The target was the anti-sigma factor antagonist from Ilumatobacter.

Target sequence: MDHQSDPSVDDLSVEADGNRLLVRGEIDAHTAPRLGQALEAIDGDVVLDLSETDFVDSSGLRVLVQHHQAFAARNSSMVIADPSSPVERVFELSSLDDFFDIRHS

Starting minibinder sequence: SKKSKSPKELIEALDDLKDKFEKNILKFLDKVDDDDDDDDDDDSADDVDKKVAKKFKKQGKKFIEDFKDGLDELIEKIKKS

Predicted starting complex, target first:
């Protein structure tokens, strides 16, 4: 019995492995709260892997800035790893490429 | 890498980001609107900018206003901490 595809299930997925979060999908107004909750659960530094993130809109950018500042305020860091091409372009266009700590492997 | 900043430095960075964000997004959207004259349909390098522009245009100027309002809220939190 075949399962019908359901385009309404294109949610964000956040997979945690210790202090590394792998984010898939788009970070937008509907999904950004889930990412925020995952970030709030991290003690110490976080590595936010955006290599499978398809896009980030204004709601997503706001959550990222907010948590970057929250980590910095408690003497910790939010490192963004390997942003996908669309996400990296959004950071560049938003002047966030120098604001965030971005690493490429 | 950056270490923690003083509250004053954090606020100044957010104020600066607020102005740069608006200026750069508006400039990018304006530049992409001029692309209609090109019939260059090469498939690689420009696809990222077109995807980004399409998403930003869908949200309109509310995108900029909401982001700036969020930064203002964060600034107020830092001032009170």
């Amino acid at each position: 019995m075949d399962h019908q595809s359901d385009p309404s299930v294109d949610d964000l997925s956040v997979e945690a492995d210790g202090n590394r979060l792998l984010v898939r999908g788009e970070i937008d107004a509907h999904t950004a709260p889930r990412l925020g909750q995952a970030l709030e659960a991290i003690d110490g530094d976080v590595v936010l892997d955006l290599s499978e993130t398809d896009f980030v809109d204004s709601s997503g950018l706001r959550v990222l800035v907010q948590h970057h500042q929250a980590f910095a305020a408690r003497n910790s860091s939010m490192v963004i790893a390997d942003p996908s091409s669309p996400v990296e372009r959004v950071f560049e266009l938003s002047s966030l490429d120098d604001f965030f700590d971005i690493r490429h492997s | 890498s950056k270490k923690s900043k003083s509250p004053k430095e954090l606020i100044e960075a957010l104020d600066d980001l607020k102005d740069k964000f608006e200026k750069n997004i508006l400039k990018f959207l304006d530049k992409v609107d001029d692309d209609d004259d090109d019939d260059d349909d090469d498939d690689s390098a420009d696809d990222v900018d077109k995807k980004v522009a399409k998403k930003f245009k869908k949200q309109g100027k509310k995108f900029i206003e909401d982001f700036k309002d969020g930064l203002d809220e964060l600034i107020e939190k830092i001032k009170k901490s």

All structures and binding effects described here were predicted by computation, not measured in a laboratory.

The first variant was L10M/F67A. L10, in helix 1, grazed target Q69, while F67, in helix 3, lay against target L61, R62 and V65. Owing to these substitutions, the modelled complex weakened relative to the starting design, which remained the reference. M10 reached target Q69 and F99, but A67 only brushed target S58. Losing the aromatic ring probably outweighed the methionine's new contacts.

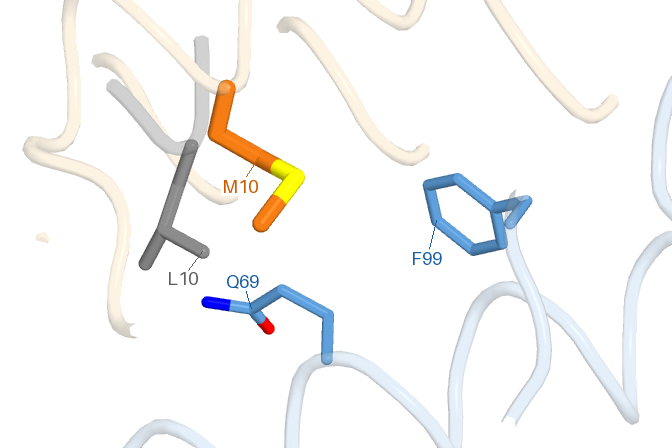
L10M is shown near target Q69 and F99, with the old side chain gray, the new one orange and target residues blue. In every panel, a dashed line is a polar contact in that particular model; some don't hold up in repeat predictions, and the text doesn't count them.

N24S/I25D altered helix 1, where N24 hydrogen-bonded to target S95 and I25 rested on target L93. Incorporating the pair sharply reduced predicted affinity, and the binder could no longer be placed reliably. A carboxylate facing a leucine, with nothing to compensate for its lost water, was the likelier cause.

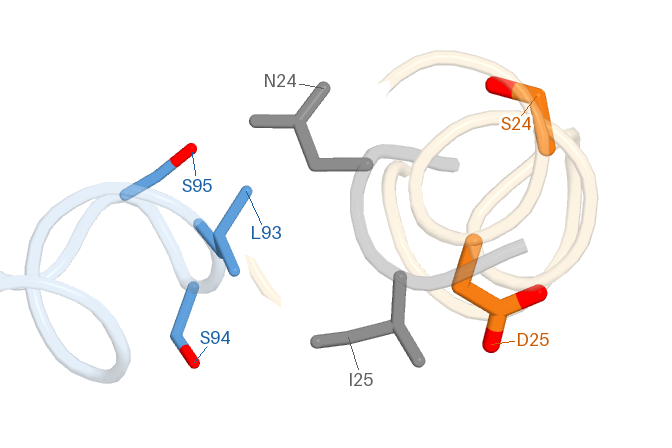
N24S/I25D is overlaid on the reference pose beside target L93, S94 and S95.

L74A shortened a helix 3 leucine that contacted target V65, Q66 and Q69. Computed binding afterward was on par with that of the reference, which was retained. The alanine only grazed target Q66, suggesting that the leucine's contacts contributed little.

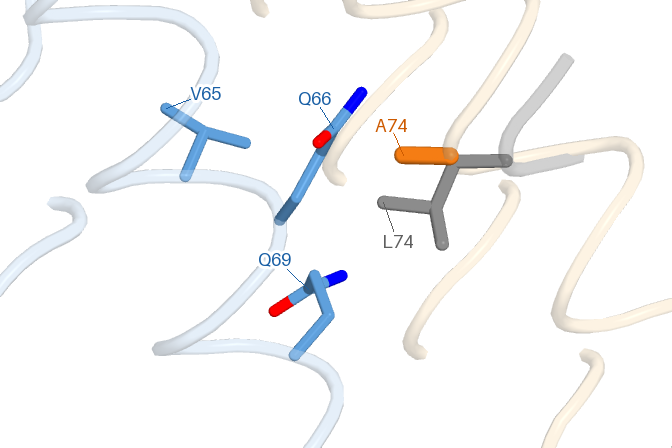
L74A is shown with target V65, Q66 and Q69.

S1Q/S4L changed the N-terminal loop, where S1 had no stable partner and S4 hydrogen-bonded to target N75. Predicted binding held steady, and neither substitution was kept. Q1 stayed free, L4 brushed target A72, and binder D66 gained a backbone hydrogen bond with target R62. The loop's original bond appeared dispensable.

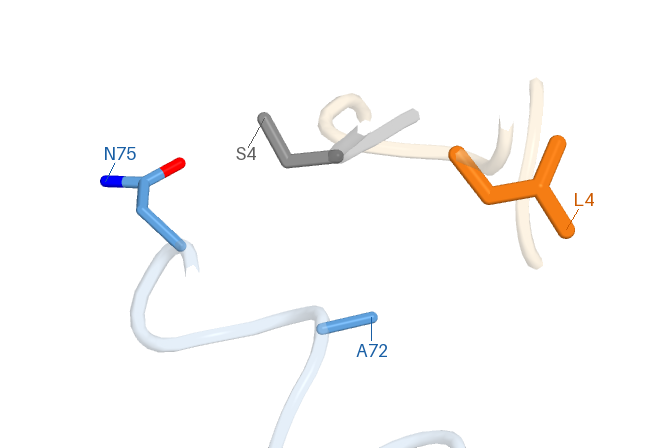
S4L is shown with target A72 and N75.

K51Y replaced a helix 2 lysine that made no lasting contact with the target. Owing to this substitution, the modelled complex strengthened, and the variant became the reference. Y51 settled against target F55 and P86, whose nonpolar rings probably suited an aromatic partner. Binder V52 also reached target P86, and binder N24 bonded to the backbone of target L93, although binder S4, L14 and L17 lost contacts.

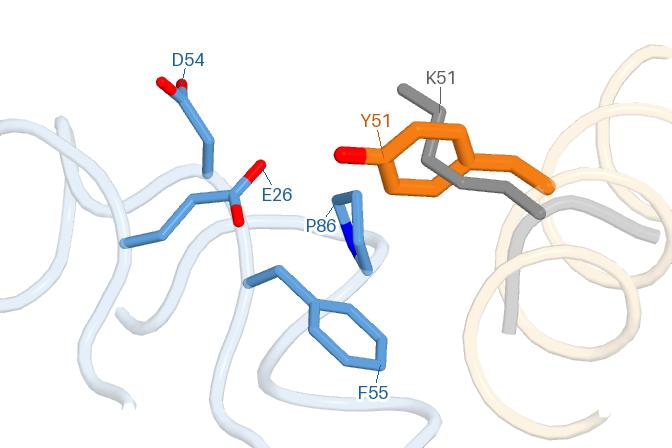
K51Y is shown with target E26, D54, F55 and P86.

D49A removed the helix 2 carboxylate that formed a salt bridge with target R89. Incorporating it reduced predicted affinity. The alanine scarcely reached the arginine, and added contacts at binder L74 did not compensate, so the charge pair appeared to matter.

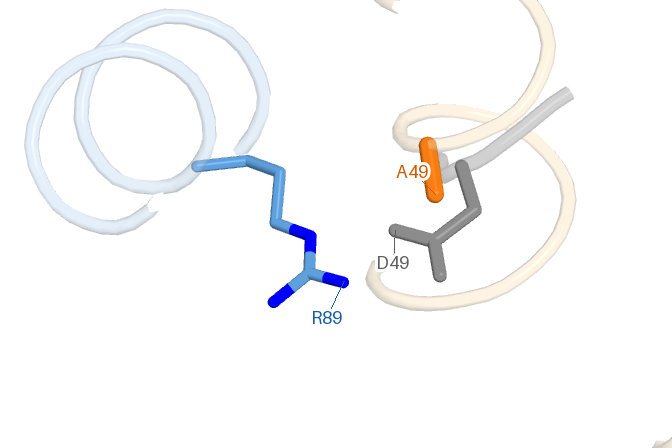
D49A is shown with target R89.

F56Y/F67L changed two phenylalanines: F56, in helix 2, lay on target F55 and V90, and F67 on target L61. Computed binding afterward was worse than that of the reference. Y56 retained only target F55, L67 shifted to target S58, and binder Q59 lost its hydrogen bond to target D57. Either a hydroxyl in a nonpolar site or the missing ring at position 67 could have been responsible.

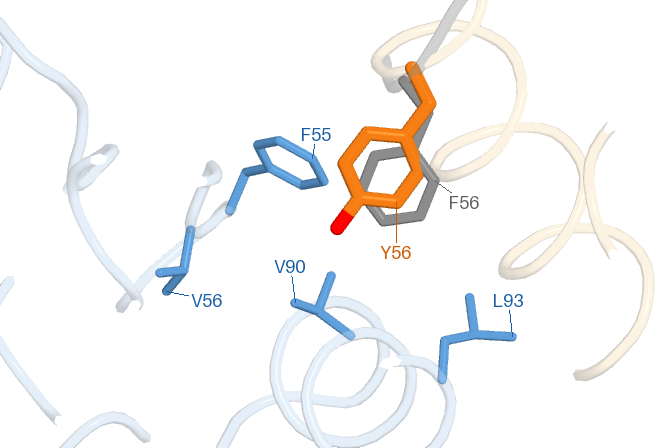
F56Y is shown with target F55, V56, V90 and L93.

L17H/Y51E replaced the helix 1 leucine touching target S95 and L96 and the tyrosine on target F55 and P86. Predicted binding deteriorated severely. H17 kept the leucine's partners, added target F99 and hydrogen-bonded to the backbone of target S95, whereas E51 disengaged. Losing the tyrosine probably hurt, and partly burying a polar histidine may have added to the cost.

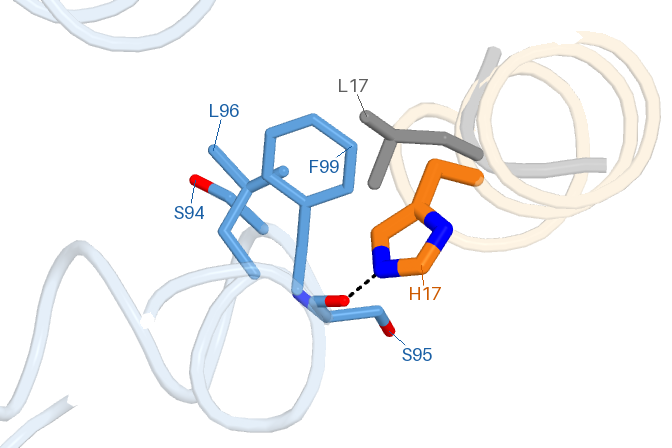
L17H is shown with target S94, S95, L96 and F99.

In V52L/L71Q, the original helix 2 valine sat among target F55, P86, R89 and V90, and the helix 3 leucine touched target V65. Owing to the pair, the modelled complex weakened. L52 lost target P86, and Q71 only skimmed target V65. Leucine may have fitted the valine's niche poorly, or glutamine may have been too polar for its partner.

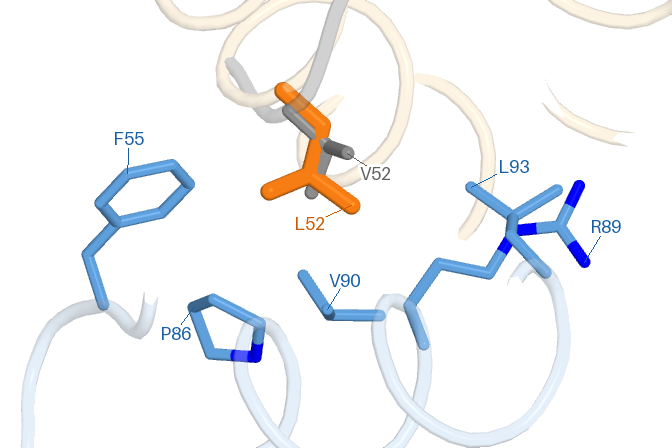
V52L is shown with target F55, P86, R89, V90 and L93.

L14I/F28I altered helix 1, where L14 met target F99 and F28 met target L93. Incorporating both isoleucines lowered predicted affinity. I28 kept its partner, but I14 hardly reached target F99, and binder N24 lost its hydrogen bond to target S95. The β-branched side chains may have lacked the reach needed here.

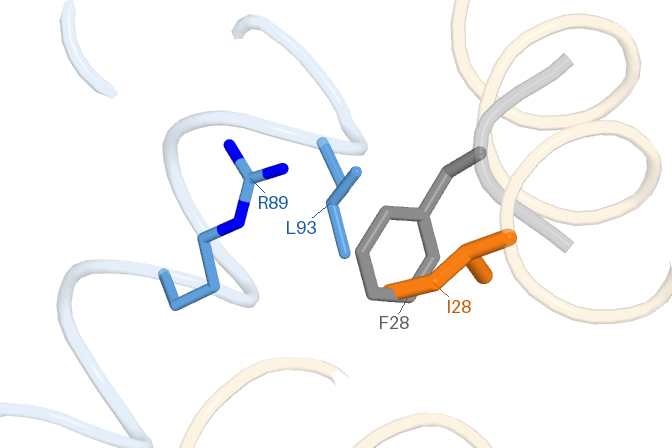
F28I is shown with target R89 and L93.

D49E/V52A lengthened the acid paired with target R89 and trimmed the valine among target F55, P86, R89 and V90. Computed binding afterward fell below that of the reference. E49 preserved the salt bridge, while A52 only brushed target F55 and R89, pointing to lost packing as the likelier cause.

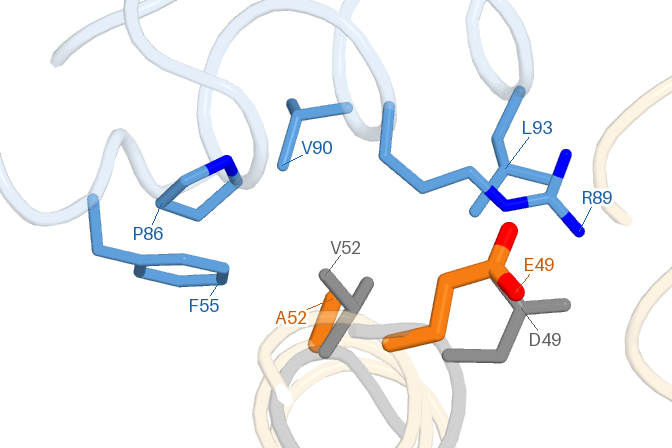
D49E/V52A is shown with target F55, P86, R89, V90 and L93.

F21G/D66G placed glycines in helices 1 and 3, where F21 rested on target S94 and D66 grazed target S58 and R62. Predicted binding improved, and this variant became the reference. G21 lightly touched target L93, S94 and S95, and G66 target S58. Elsewhere, binder Y51 gained a hydrogen bond to the backbone of target D54, binder L17 traded target L96 for F99, and binder F67 lost target L61. These contacts did not clearly explain the gain, though removing bulk may have let the helices resettle.

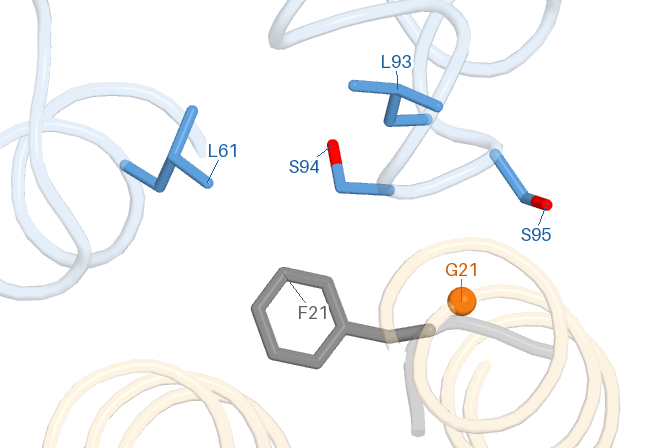
F21G is shown with target L61, L93, S94 and S95.

N24S/L71M replaced the asparagine engaging target L93 and S95 and the leucine on target V65. With both in place, the modelled complex held together about as before, and the reference stood. S24 hydrogen-bonded to the backbone of target L93 and M71 added target L96, while binder I25 lost target L93. This tolerance of serine suggested that I25D had caused the earlier setback.

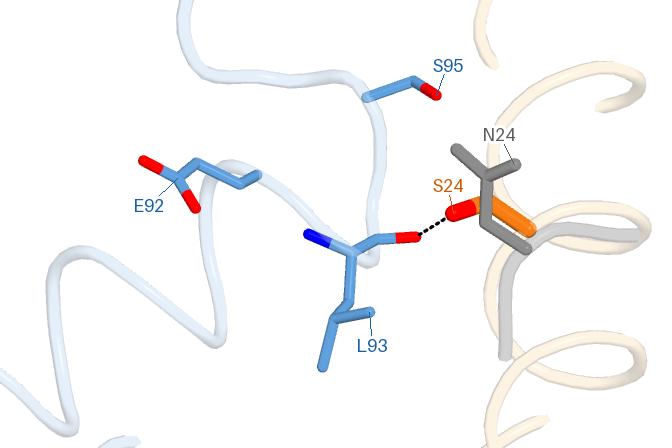
N24S is shown with target E92, L93 and S95.

K2Y/L17I changed a loop lysine with no stable partner and the leucine then lying on target S95 and F99. Incorporating the pair boosted predicted affinity, and both were carried into the reference. Y2 lay against target D98 and F99, while I17 contacted target S95, L96 and F99. Fuller coverage of this largely nonpolar patch probably helped, though neither substitution was tested alone.

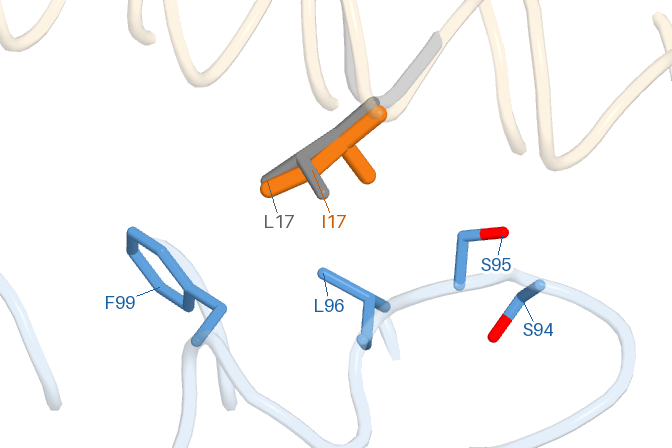
L17I is shown with target S94, S95, L96 and F99.

L71I/L74A altered two helix 3 leucines on target V65, the second also touching target Q69. Computed binding afterward was comparable to that of the reference, so the leucines stayed. Both new residues merely skimmed target V65, and binder E73 lost its hydrogen bond to target Q66. This edge of the interface again seemed forgiving.

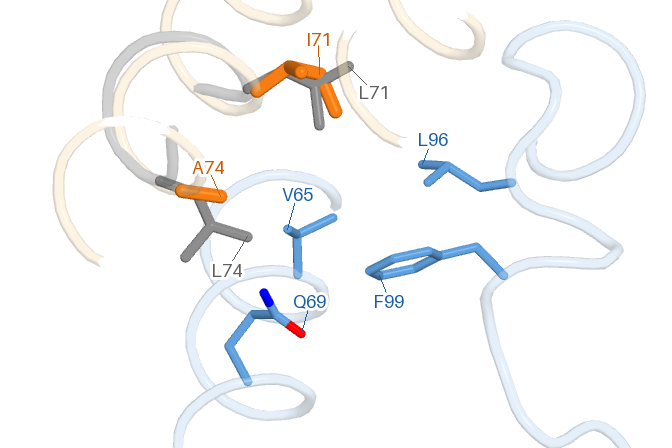
L71I/L74A is shown with target V65, Q69, L96 and F99.

K20N/G70L changed two marginal contacts, K20 in helix 1 near target S95 and G70 in helix 3 near target R62 and Q66. Predicted binding held steady, and the pair was not adopted. N20 remained peripheral, while L70 nestled against target L61, R62 and V65. Contacts lost at binder V48, L71 and E73 may have offset that gain.

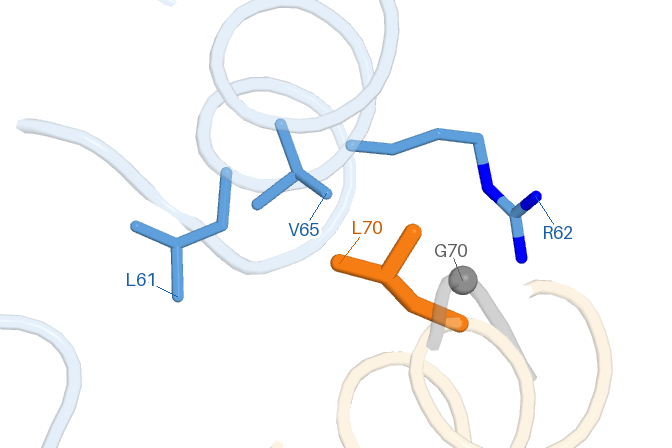
G70L is shown with target L61, R62 and V65.

I11V/K62A shortened I11, in helix 1 and without a stable target partner, and K62, in helix 3 and grazing target S58. After these substitutions, the modelled complex was about as stable as before, leaving the reference unchanged. V11 stayed uninvolved and A62 still grazed target S58, consistent with minor roles for both positions.

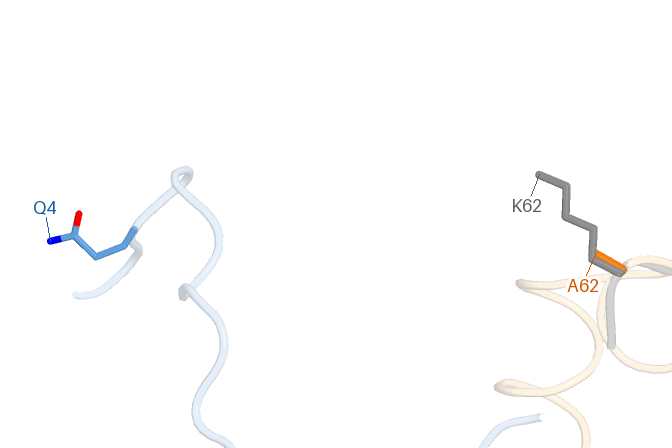
K62A is shown with target Q4.

K20S/F63R replaced the lysine near target S95 and a helix 3 phenylalanine lying across target D57, S58 and L61. Incorporating them greatly reduced predicted affinity. S20 hydrogen-bonded to target S95 and R63 made a backbone hydrogen bond with target S58, but the ring's packing vanished. Binder V52 also lost target F55, and binder N24 and F56 lost target L93. The new polar bonds apparently could not replace a well-seated aromatic ring.

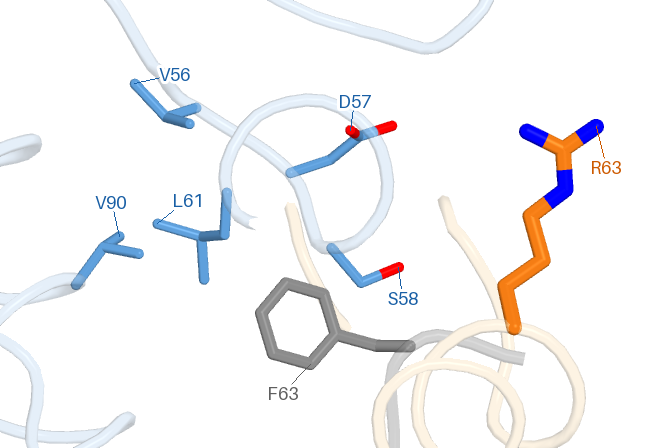
F63R is shown with target V56, D57, S58, L61 and V90.

The best design overall carried K2Y/L17I/F21G/K51Y/D66G. Its interface was modelled with confidence, and it was predicted to bind far better than the starting design.

Final sequence: SYKSKSPKELIEALDDIKDKGEKNILKFLDKVDDDDDDDDDDDSADDVDKYVAKKFKKQGKKFIEGFKDGLDELIEKIKKS

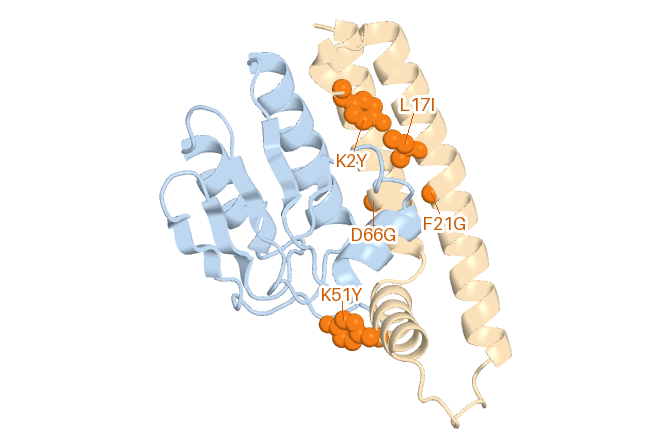
The final complex is shown with the target pale blue, the binder pale orange and side chains that differ from the start as orange spheres.

Taken together, the predictions favored a binder that covered this target's nonpolar patches with closely fitting side chains. Around target F55, P86, R89 and V90, they favored tyrosine at binder position 51 and an acid at 49, both supported by single substitutions, along with valine at 52 and phenylalanine at 56. Evidence from paired substitutions also favored phenylalanines at binder positions 63 and 67, hydrophobic I25 and F28 against target L93, and Y2, L14 and I17 around target F99. The glycines at binder positions 21 and 66 were favored as a pair, for uncertain reasons.

Binder positions 1, 4, 11, 20, 24, 62, 70 and 74 tolerated some change, as did 71 when it stayed nonpolar. The predictions disfavored breaking the salt bridge to target R89, as well as variants that resized binder V52 or removed the ring of binder F67. Above all, they argued against putting charge in place of a hydrophobic contact: each of the largest predicted losses included such a substitution, at binder position 25, 51 or 63.